The target is a bacterial SpoVT-AbrB domain-containing protein: MTSLPSKYMEYFAGTGPKEGSLAVDPGWFQLWAPDEIVGLNESYKVSEYAVGFVGFGSSGGGEMLAFDQLARVFMLPFVGMSPQYARLVAESWDEFVAKIEK

The starting binder is a nanobody (VHH): EVQLVESGGGLVQAGDSLRLSCTASGRNFRAKPHAWFRQAPGKEREFVSVIQAAIGYTDYADSVRGRFSISADSAKNTVYLQMNSLKPEDTAVYYCAVSDNPFLIGGREPEDYDHWGQGTQVTVSS

Predicted starting complex, target first:
Amino acid sequence: MTSLPSKYMEYFAGTGPKEGSLAVDPGWFQLWAPDEIVGLNESYKVSEYAVGFVGFGSSGGGEMLAFDQLARVFMLPFVGMSPQYARLVAESWDEFVAKIEK
Amino acid sequence: EVQLVESGGGLVQAGDSLRLSCTASGRNFRAKPHAWFRQAPGKEREFVSVIQAAIGYTDYADSVRGRFSISADSAKNTVYLQMNSLKPEDTAVYYCAVSDNPFLIGGREPEDYDHWGQGTQVTVSS
């Protein structure tokens, strides 16, 4: 099972925005709290539909944000969720944070 | 079995505000779409607003956009509808509804929803 990167946990515990604009597609992000991750992944059946991914947030436009097994950040559609539709957003959590607009 | 309880309705004057609440039982509150519909006498039930908290999705009927605001408190399993600048045309029984389908996005039809509350009356006098 793919786990949350420690840098995600550190970010969420800090003062950085948990929702905002991104300089790249999908253009917006909303993070799920670490204690919600297991339950929301179960509700959306992420381990069934997108093997190797852990959902951690949404774009607000129908895309889930997720980590793969290498802690790269992808977006996947909620409807029709499948690894074949995954699109790379960032190579790491740190790179994702660098794309957040201030 | 999901049960929904609305509250907060009443009689107010045009221009006033009201906040409706809908408390849901059951699991998966954040993942499920929660909506408000309303029904005026002699009319069909019409869509008012929807929220799906986990996705960050909200939507509004054009007739209420800019005046009504939907929000959720997931810790209390409660959805709110803040209704500002009320008009006599807003007079209706307001119903909350929830779909069991977490993949329903943007559902505006009553048929999209699986569970319904009993309704709360809102009356706006001039």
């Amino acid at each position: 099972m793919t786990s949350l990167p420690s840098k995600y946990m550190e970010y969420f515990a800090g003062t950085g925005p948990k929702e905002g604009s991104l300089a790249v597609d999908p253009g917006w992000f909303q993070l799920w709290a670490p204690d919600e991750i297991v339950g929301l992944n179960e509700s959306y059946k992420v381990s069934e539909y997108a093997v190797g991914f852990v959902g951690f947030g949404s774009s607000g436009g129908g895309e889930m944000l997720a980590f793969d097994q290498l802690a790269r950040v992808f977006m996947l559609p909620f409807v029709g969720m499948s690894p074949q539709y995954a699109r790379l957003v960032a190579e790491s959590w740190d790179e994702f944070v660098a794309k957040i607009e201030k | 079995e999901v049960q929904l309880v609305e509250s907060g309705g009443g009689l107010v004057q045009a221009g006033d505000s009201l906040r409706l609440s809908c408390t849901a039982s059951g699991r998966n509150f954040r993942a499920k779409p929660h909506a408000w519909f309303r029904q005026a006498p002699g009319k069909e039930r019409e869509f008012v607003s929807v929220i799906q908290a986990a996705i960050g999705y909200t939507d509004y009927a054009d007739s209420v956009r800019g005046r009504f605001s939907i929000s959720a408190d997931s810790a209390k399993n409660t959805v709110y509808l803040q209704m500002n600048s009320l008009k006599p045309e807003d007079t209706a029984v307001y119903y909350c509804a929830v779909s069991d389908n977490p993949f329903l996005i943007g559902g505006r039809e009553p048929e999209d929803y699986d569970h319904w509350g009993q309704g709360t009356q809102v009356t706006v006098s001039s």

The site combines a helical stretch of the target, including E36, L40, S43, Y44 and Y49, with strand residues such as Q30, W32 and S58 and the loop residues K45, G60, F78 and V79. At the start, all three of the nanobody's binding loops meet target Y44: CDR1 through A31, CDR2 through A54 and I55, and CDR3 through P102 and F103. Numbering runs sequentially along each chain and follows no antibody scheme.

Every complex here is a computed model, and every outcome a prediction rather than a measurement. Each variant mutates the best binder so far, called the reference, and is compared with it.

## Variant 1: A54F and F103Y

A54F in CDR2 and F103Y in CDR3 bring a large predicted loss. In the reference, A54 touches target Y44 and forms a backbone hydrogen bond with W32, while F103 sits among the target's aromatic Y44, Y49 and F78. The variant cannot be placed reliably, so either the new ring at 54 or the hydroxyl at 103 could be responsible.

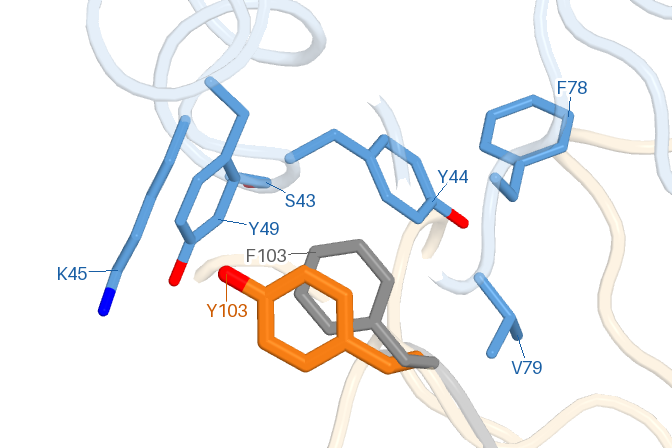
F103Y laid onto the reference pose near target Y44, Y49 and F78, with the old side chain gray, the new one orange and target residues blue. Throughout, dashed lines are the polar contacts of just the one model drawn; the description keeps to bonds found in a majority of the models.

## Variant 2: A31V and I55W

With A31V in CDR1 and I55W in CDR2, the design ranks far lower. Both original residues lie against target Y44, and I55 also reaches F78. No dependable complex emerges. Both replacements are larger, so crowding around Y44 is a plausible cause.

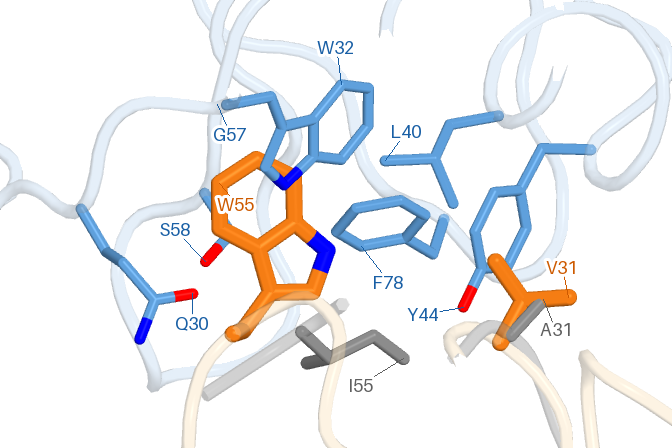
I55W and A31V laid onto the reference pose, with target W32, L40, Y44 and F78.

## Variant 3: R30K, I55L and F103W

The variant carrying R30K, I55L and F103W is predicted to bind more tightly. In CDR1, K30 keeps arginine's salt bridge to target E36 and adds contact with L40. L55 does what isoleucine did, touching target Y44 and F78 while its backbone hydrogen-bonds to S58. W103 stays against target Y44 and Y49 and trades F78 for K45.

Each mutation preserves its position's chemistry while adjusting the shape, which may improve the fit, though none can be credited alone. All three carry forward into the new reference.

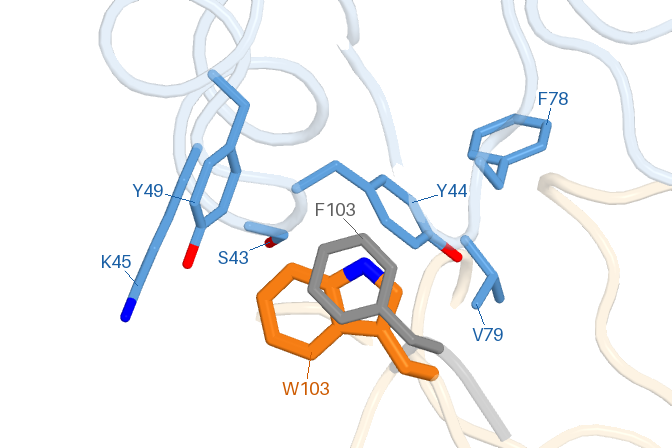
F103W beside target Y44, K45, Y49 and F78.

## Variant 4: A53Y

The predicted effect of A53Y in CDR2 is negative. Tyrosine keeps alanine's backbone hydrogen bond to target Q30, and the neighboring binder residue A54 gains contact with Y44. The ring itself finds no steady partner, but the contacts do not explain the loss.

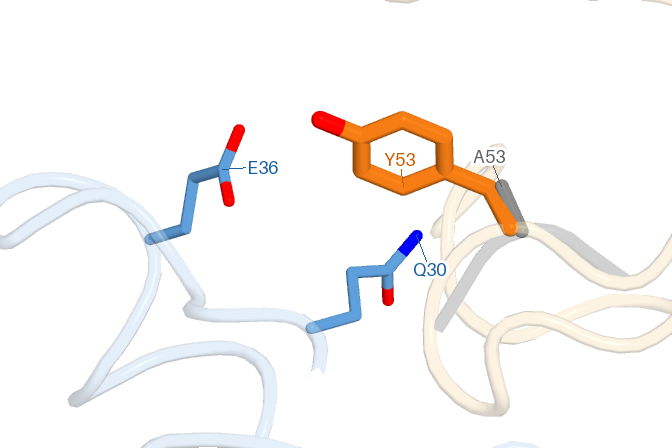
A53Y with target Q30 and E36.

## Variant 5: A31G, A53Y and L55M

Combining A31G, A53Y and L55M sends computed binding sharply down. In the reference, these positions make backbone hydrogen bonds to target Y44, Q30 and S58, respectively. The variant has no trustworthy placement to compare. A53Y is already unfavorable alone, and this result cannot separate the effects of the other two.

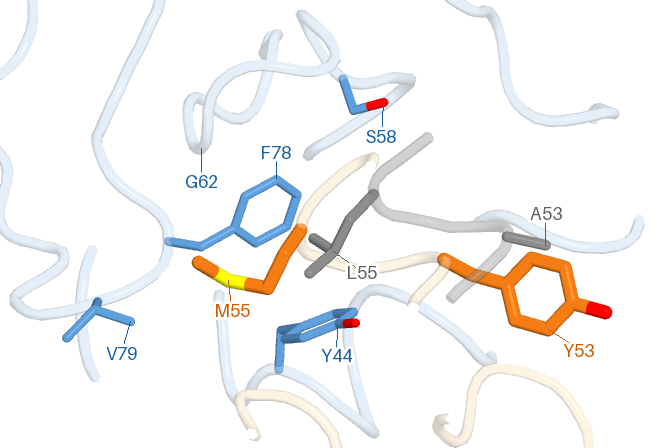
L55M and A53Y laid onto the reference pose, with target Y44, S58 and F78.

## Variant 6: K30Y

K30Y on its own ranks far lower. Tyrosine removes the positive charge that pairs with target E36 and puts a rigid ring where a flexible chain lies along L40. Either change could matter, but the modeled complex is too uncertain to say which.

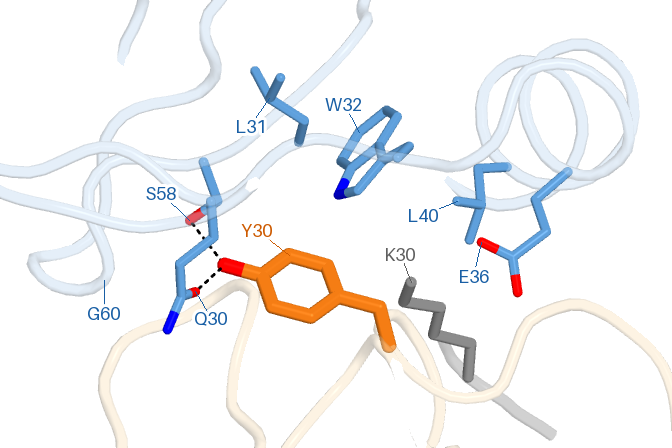
K30Y near target W32, E36 and L40.

## Variant 7: A31G and A53Y

A31G together with A53Y gives a large predicted loss. The binder no longer settles into a clear position, leaving the fate of its backbone bonds to target Y44 and Q30 unknown. This is variant 5 without L55M, so methionine is not needed for a drop of that size.

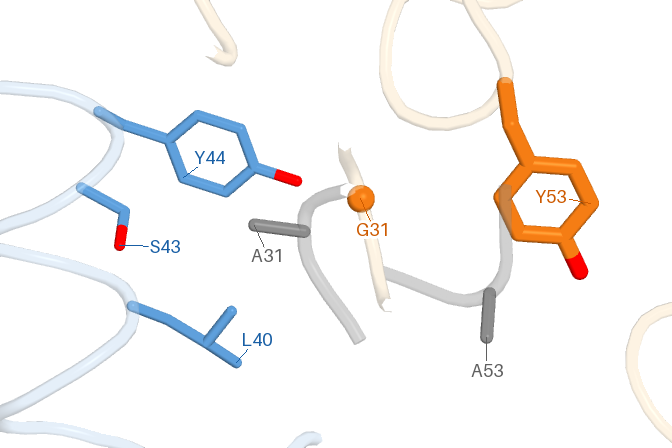
The A31G and A53Y variant, with target L40, S43 and Y44.

## Variant 8: A31T, A54T and L55A

After A31T, A54T and L55A, the nanobody is predicted to bind far more weakly. In the reference, A31 rests against target Y44, and A54 against W32 with backbone bonds to W32 and S58. Threonine adds a polar branch at both spots, while L55A removes the reach toward target Y44 and F78. Without a reliable structure, crowding and lost hydrophobic contact both remain possible.

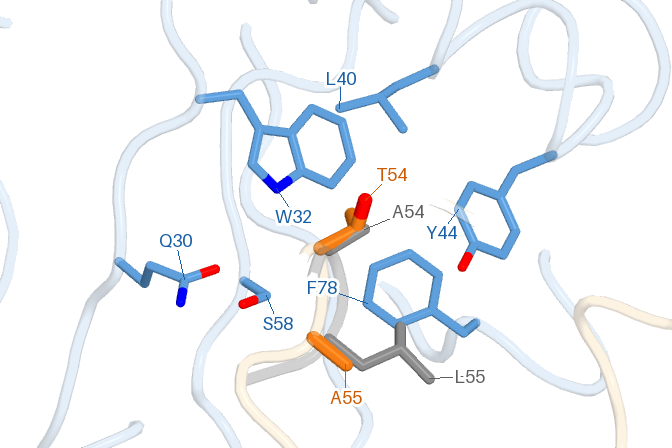
A54T and L55A laid onto the reference pose, with target W32, Y44, S58 and F78.

## Variant 9: K30D, A31R and G56L

The predicted effect of K30D, A31R and G56L is strongly negative. Aspartate puts a negative charge where lysine pairs with target E36, and arginine needs much more room than alanine beside Y44. Leucine replaces a CDR2 glycine that only grazes target Q30, S58 and G60. Repulsion and bulk are reasonable suspects, though no credible complex confirms them.

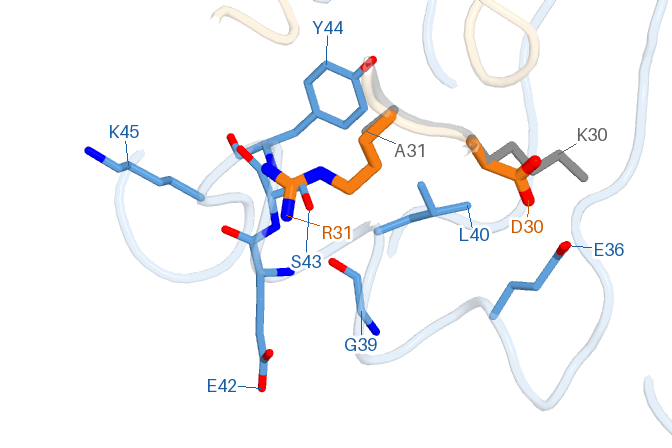
A31R and K30D laid onto the reference pose, with target E36, L40, S43 and Y44.

## Variant 10: K30Y, K32R and L55M

With K30Y, K32R and L55M, computed binding is essentially unchanged, and the reference stays. Y30 touches target L40 but loses the E36 salt bridge, and binder position 32 has no lasting contact as either residue. M55 keeps leucine's contacts. Elsewhere, binder A54 gains contact with Y44 and G56 a backbone bond to Q30, while A31 loses its backbone bond to Y44.

Since K30Y alone is so costly, its companions appear to compensate. The salt bridge is evidently not essential in every background.

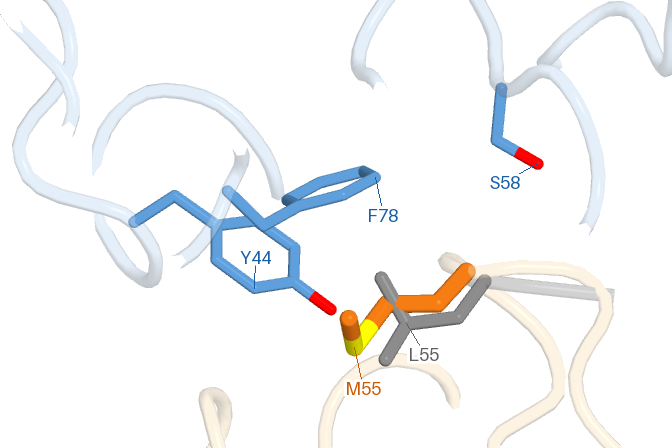
L55M with target Y44, S58 and F78.

## Variant 11: A54F and W103L

Pairing A54F with W103L ranks far lower. The first puts a large ring where alanine sits close to target W32, and the second removes the broad aromatic face that meets Y44, K45 and Y49. The binding arrangement is unresolved, as in variant 1, which also contains A54F.

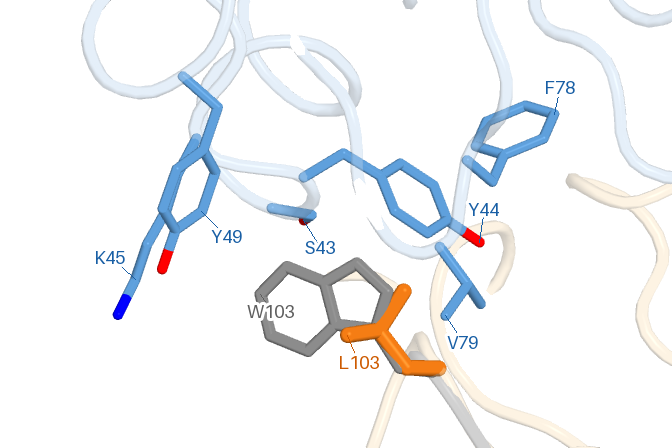
W103L laid onto the reference pose, with target Y44, K45 and Y49.

## Variant 12: Q52R and A54V

Q52R and A54V, both in CDR2, produce a steep predicted loss. Q52 only brushes target Y44 in the reference, whereas A54 holds its backbone against W32 and S58. A branched valine might obstruct that approach, but the variant's placement is uncertain and the long, charged arginine could also contribute.

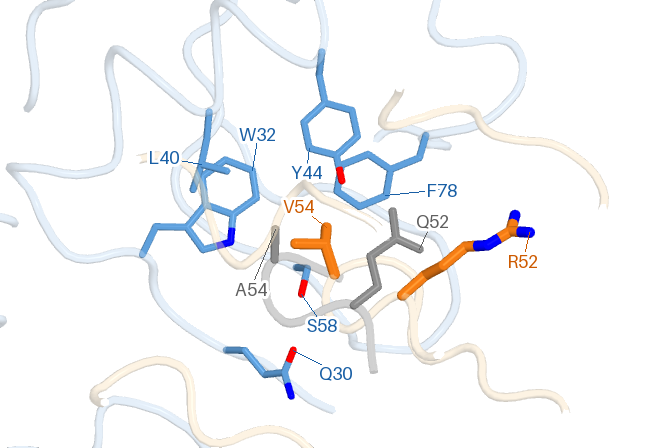
A54V and Q52R near target W32, Y44 and S58.

## Variant 13: L55P and W103F

Computed binding goes far down with L55P and W103F, and no well-defined complex remains. Phenylalanine at 103 is accommodated in the starting design, which casts more suspicion on proline. It restricts the backbone and lacks an amide hydrogen, so it could disturb the CDR2 segment that bonds to target S58.

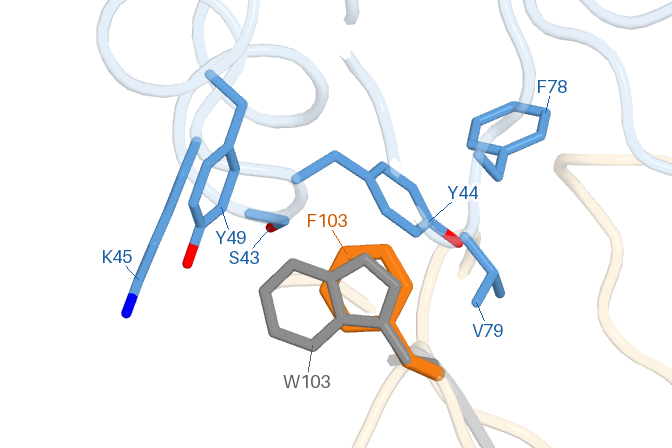
W103F laid onto the reference pose, with target Y44, Y49 and F78.

## Variant 14: A31G

With A31G alone, the design is predicted to bind far more weakly. Alanine both touches target Y44 and hydrogen-bonds to it through the backbone, and with glycine the binder has no reliable placement. Losing the methyl group may remove a snug contact or loosen CDR1. This mutation could be enough to account for variants 5 and 7.

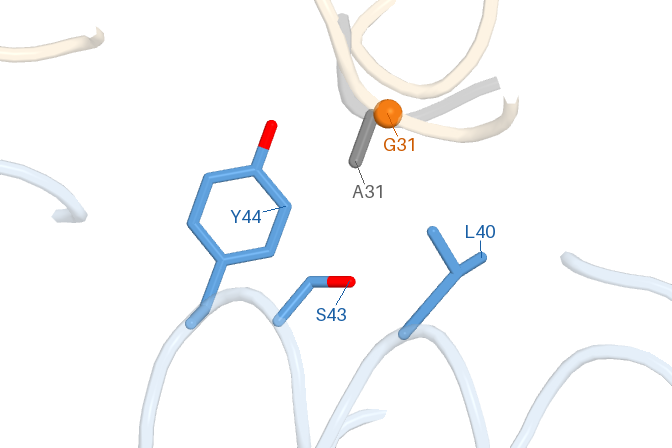
A31G laid onto the reference pose, with target L40, S43 and Y44.

## Variant 15: L55M

L55M alone yields a predicted gain. Methionine retains the contacts with target Y44 and F78 and the backbone bond to S58, and adds a backbone-to-backbone hydrogen bond with G60. Binder A54 gains contact with Y44, while A31 loses its backbone bond there.

A flexible, unbranched hydrophobic chain may let CDR2 sit more comfortably against the target. This variant becomes the reference.

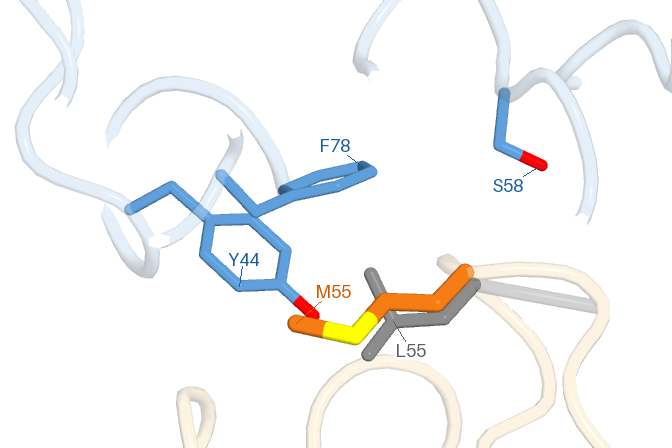
L55M beside target Y44, S58 and F78.

## Variant 16: G56E

G56E ranks far lower. Where glycine makes only glancing contact, glutamate hydrogen-bonds to target W28, Q30, S58 and the backbone of G60, and presses against Q30 and G60. However, it also brings its negative charge close to target E19. Binder M55 loses its backbone bonds to S58 and G60, and P102 loses its backbone bond to Y44. Repulsion and these disrupted bonds probably outweigh the new contacts.

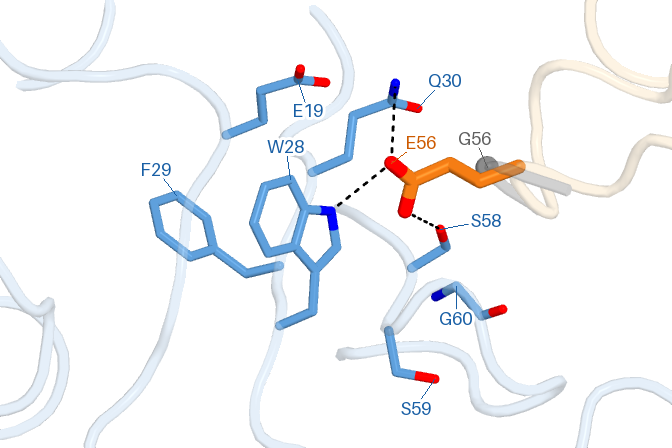
G56E among target E19, W28, Q30, S58 and G60.

## Variant 17: A31V, A54L and M55I

The combined predicted effect of A31V, A54L and M55I is strongly negative. All three reference residues touch target Y44, and the variant cannot be positioned with any certainty. Isoleucine at 55 is tolerated in the starting design, so the enlarged residues at 31 and 54 are the likelier cause.

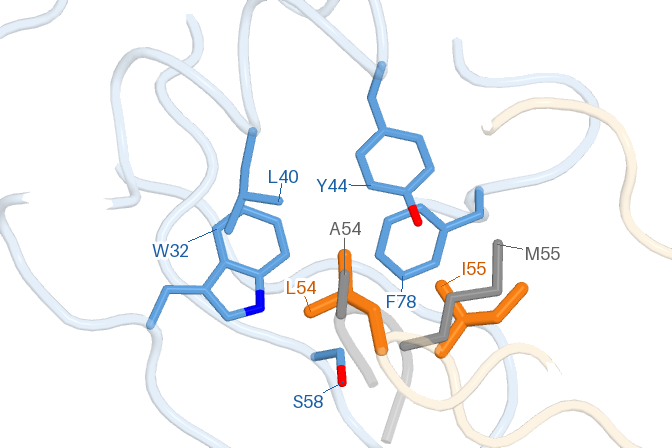
A54L and M55I laid onto the reference pose, with target W32, Y44 and F78.

## Variant 18: G56T and I105T

With G56T in CDR2 and I105T in CDR3, computed binding goes up. T56 hydrogen-bonds to target Q30 and S58 and lies against Q30 and G60, while position 105 only skims V79 before and after. In exchange, binder A54 loses its backbone bond to S58, and M55 loses its Y44 contact and G60 bond.

Threonine seems to reach some of glutamate's polar partners without bringing a charge near target E19. That points to position 56, although neither mutation is tested alone. Both carry forward into the new reference.

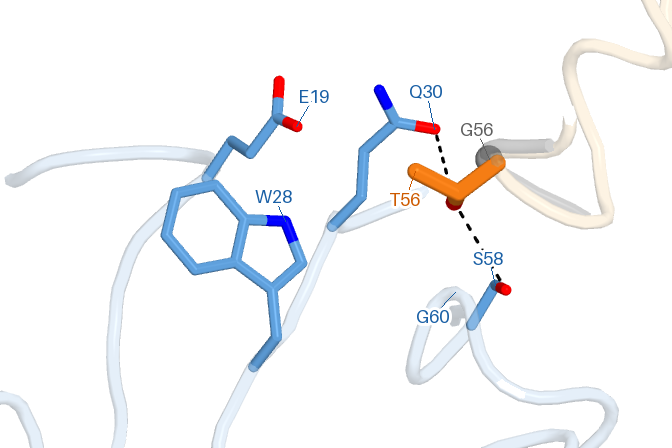
G56T among target E19, Q30, S58 and G60.

## Variant 19: W103M

W103M results in a predicted loss. In the current reference, tryptophan touches target Y44, K45, Y49 and V79 and hydrogen-bonds to the backbone of F78. Methionine contacts Y44, F78 and V79 but gives up K45, Y49 and that bond.

Binder Q52 and P102 also lose hydrogen bonds to Y44, and M55 loses its bond to S58, although A54 regains a bond to S58 and M55 touches Y44 again. Hydrophobicity alone apparently cannot replace tryptophan's flat ring and hydrogen-bond donor, so W103 stays.

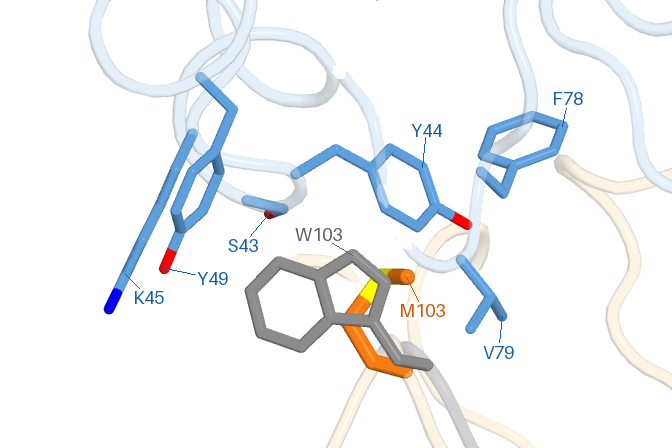
W103M with target Y44, K45, Y49, F78 and V79.

## The resulting design

The best design is variant 18, which ranks far higher than the start and has a confidently modeled interface. It differs from the start by R30K, I55M, G56T, F103W and I105T.

Its sequence is: EVQLVESGGGLVQAGDSLRLSCTASGRNFKAKPHAWFRQAPGKEREFVSVIQAAMTYTDYADSVRGRFSISADSAKNTVYLQMNSLKPEDTAVYYCAVSDNPWLTGGREPEDYDHWGQGTQVTVSS

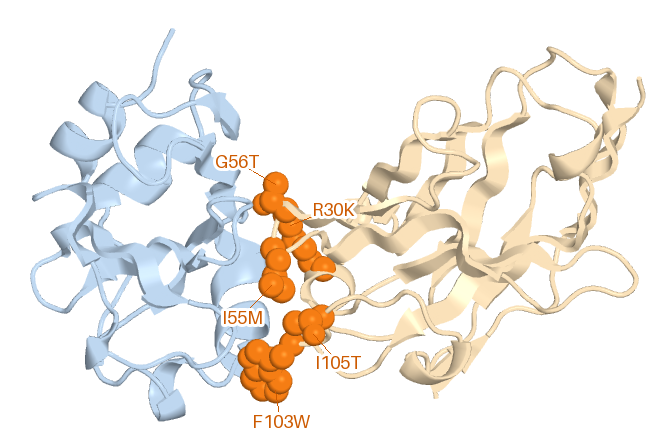
The whole final complex, with the target pale blue, the binder pale orange and side chains that differ from the start as orange spheres.

## What the target wants

The predictions favor a binder that surrounds target Y44, here with A31, Q52, A54, P102 and W103. At binder position 103 they favor tryptophan, whose ring spans target Y44, K45, Y49 and V79. At 55 they prefer a flexible hydrophobic chain against target F78, with methionine ahead of leucine. At 56, a small, neutral hydrogen-bonding residue such as threonine appears to suit target Q30 and S58. Along the helix, a positive residue at 30 pairs with target E36, while binder R27 forms a salt bridge with E42 and N28 hydrogen-bonds to S43.

The predictions also favor keeping alanine at binder positions 31 and 54. Every variant that changes either ranks far lower, although only A31G is tested alone. Other changes they disfavor are tyrosine at 53, tyrosine at 30 without compensating mutations, methionine at 103, probably proline at 55, and a negative charge at 56 next to target E19.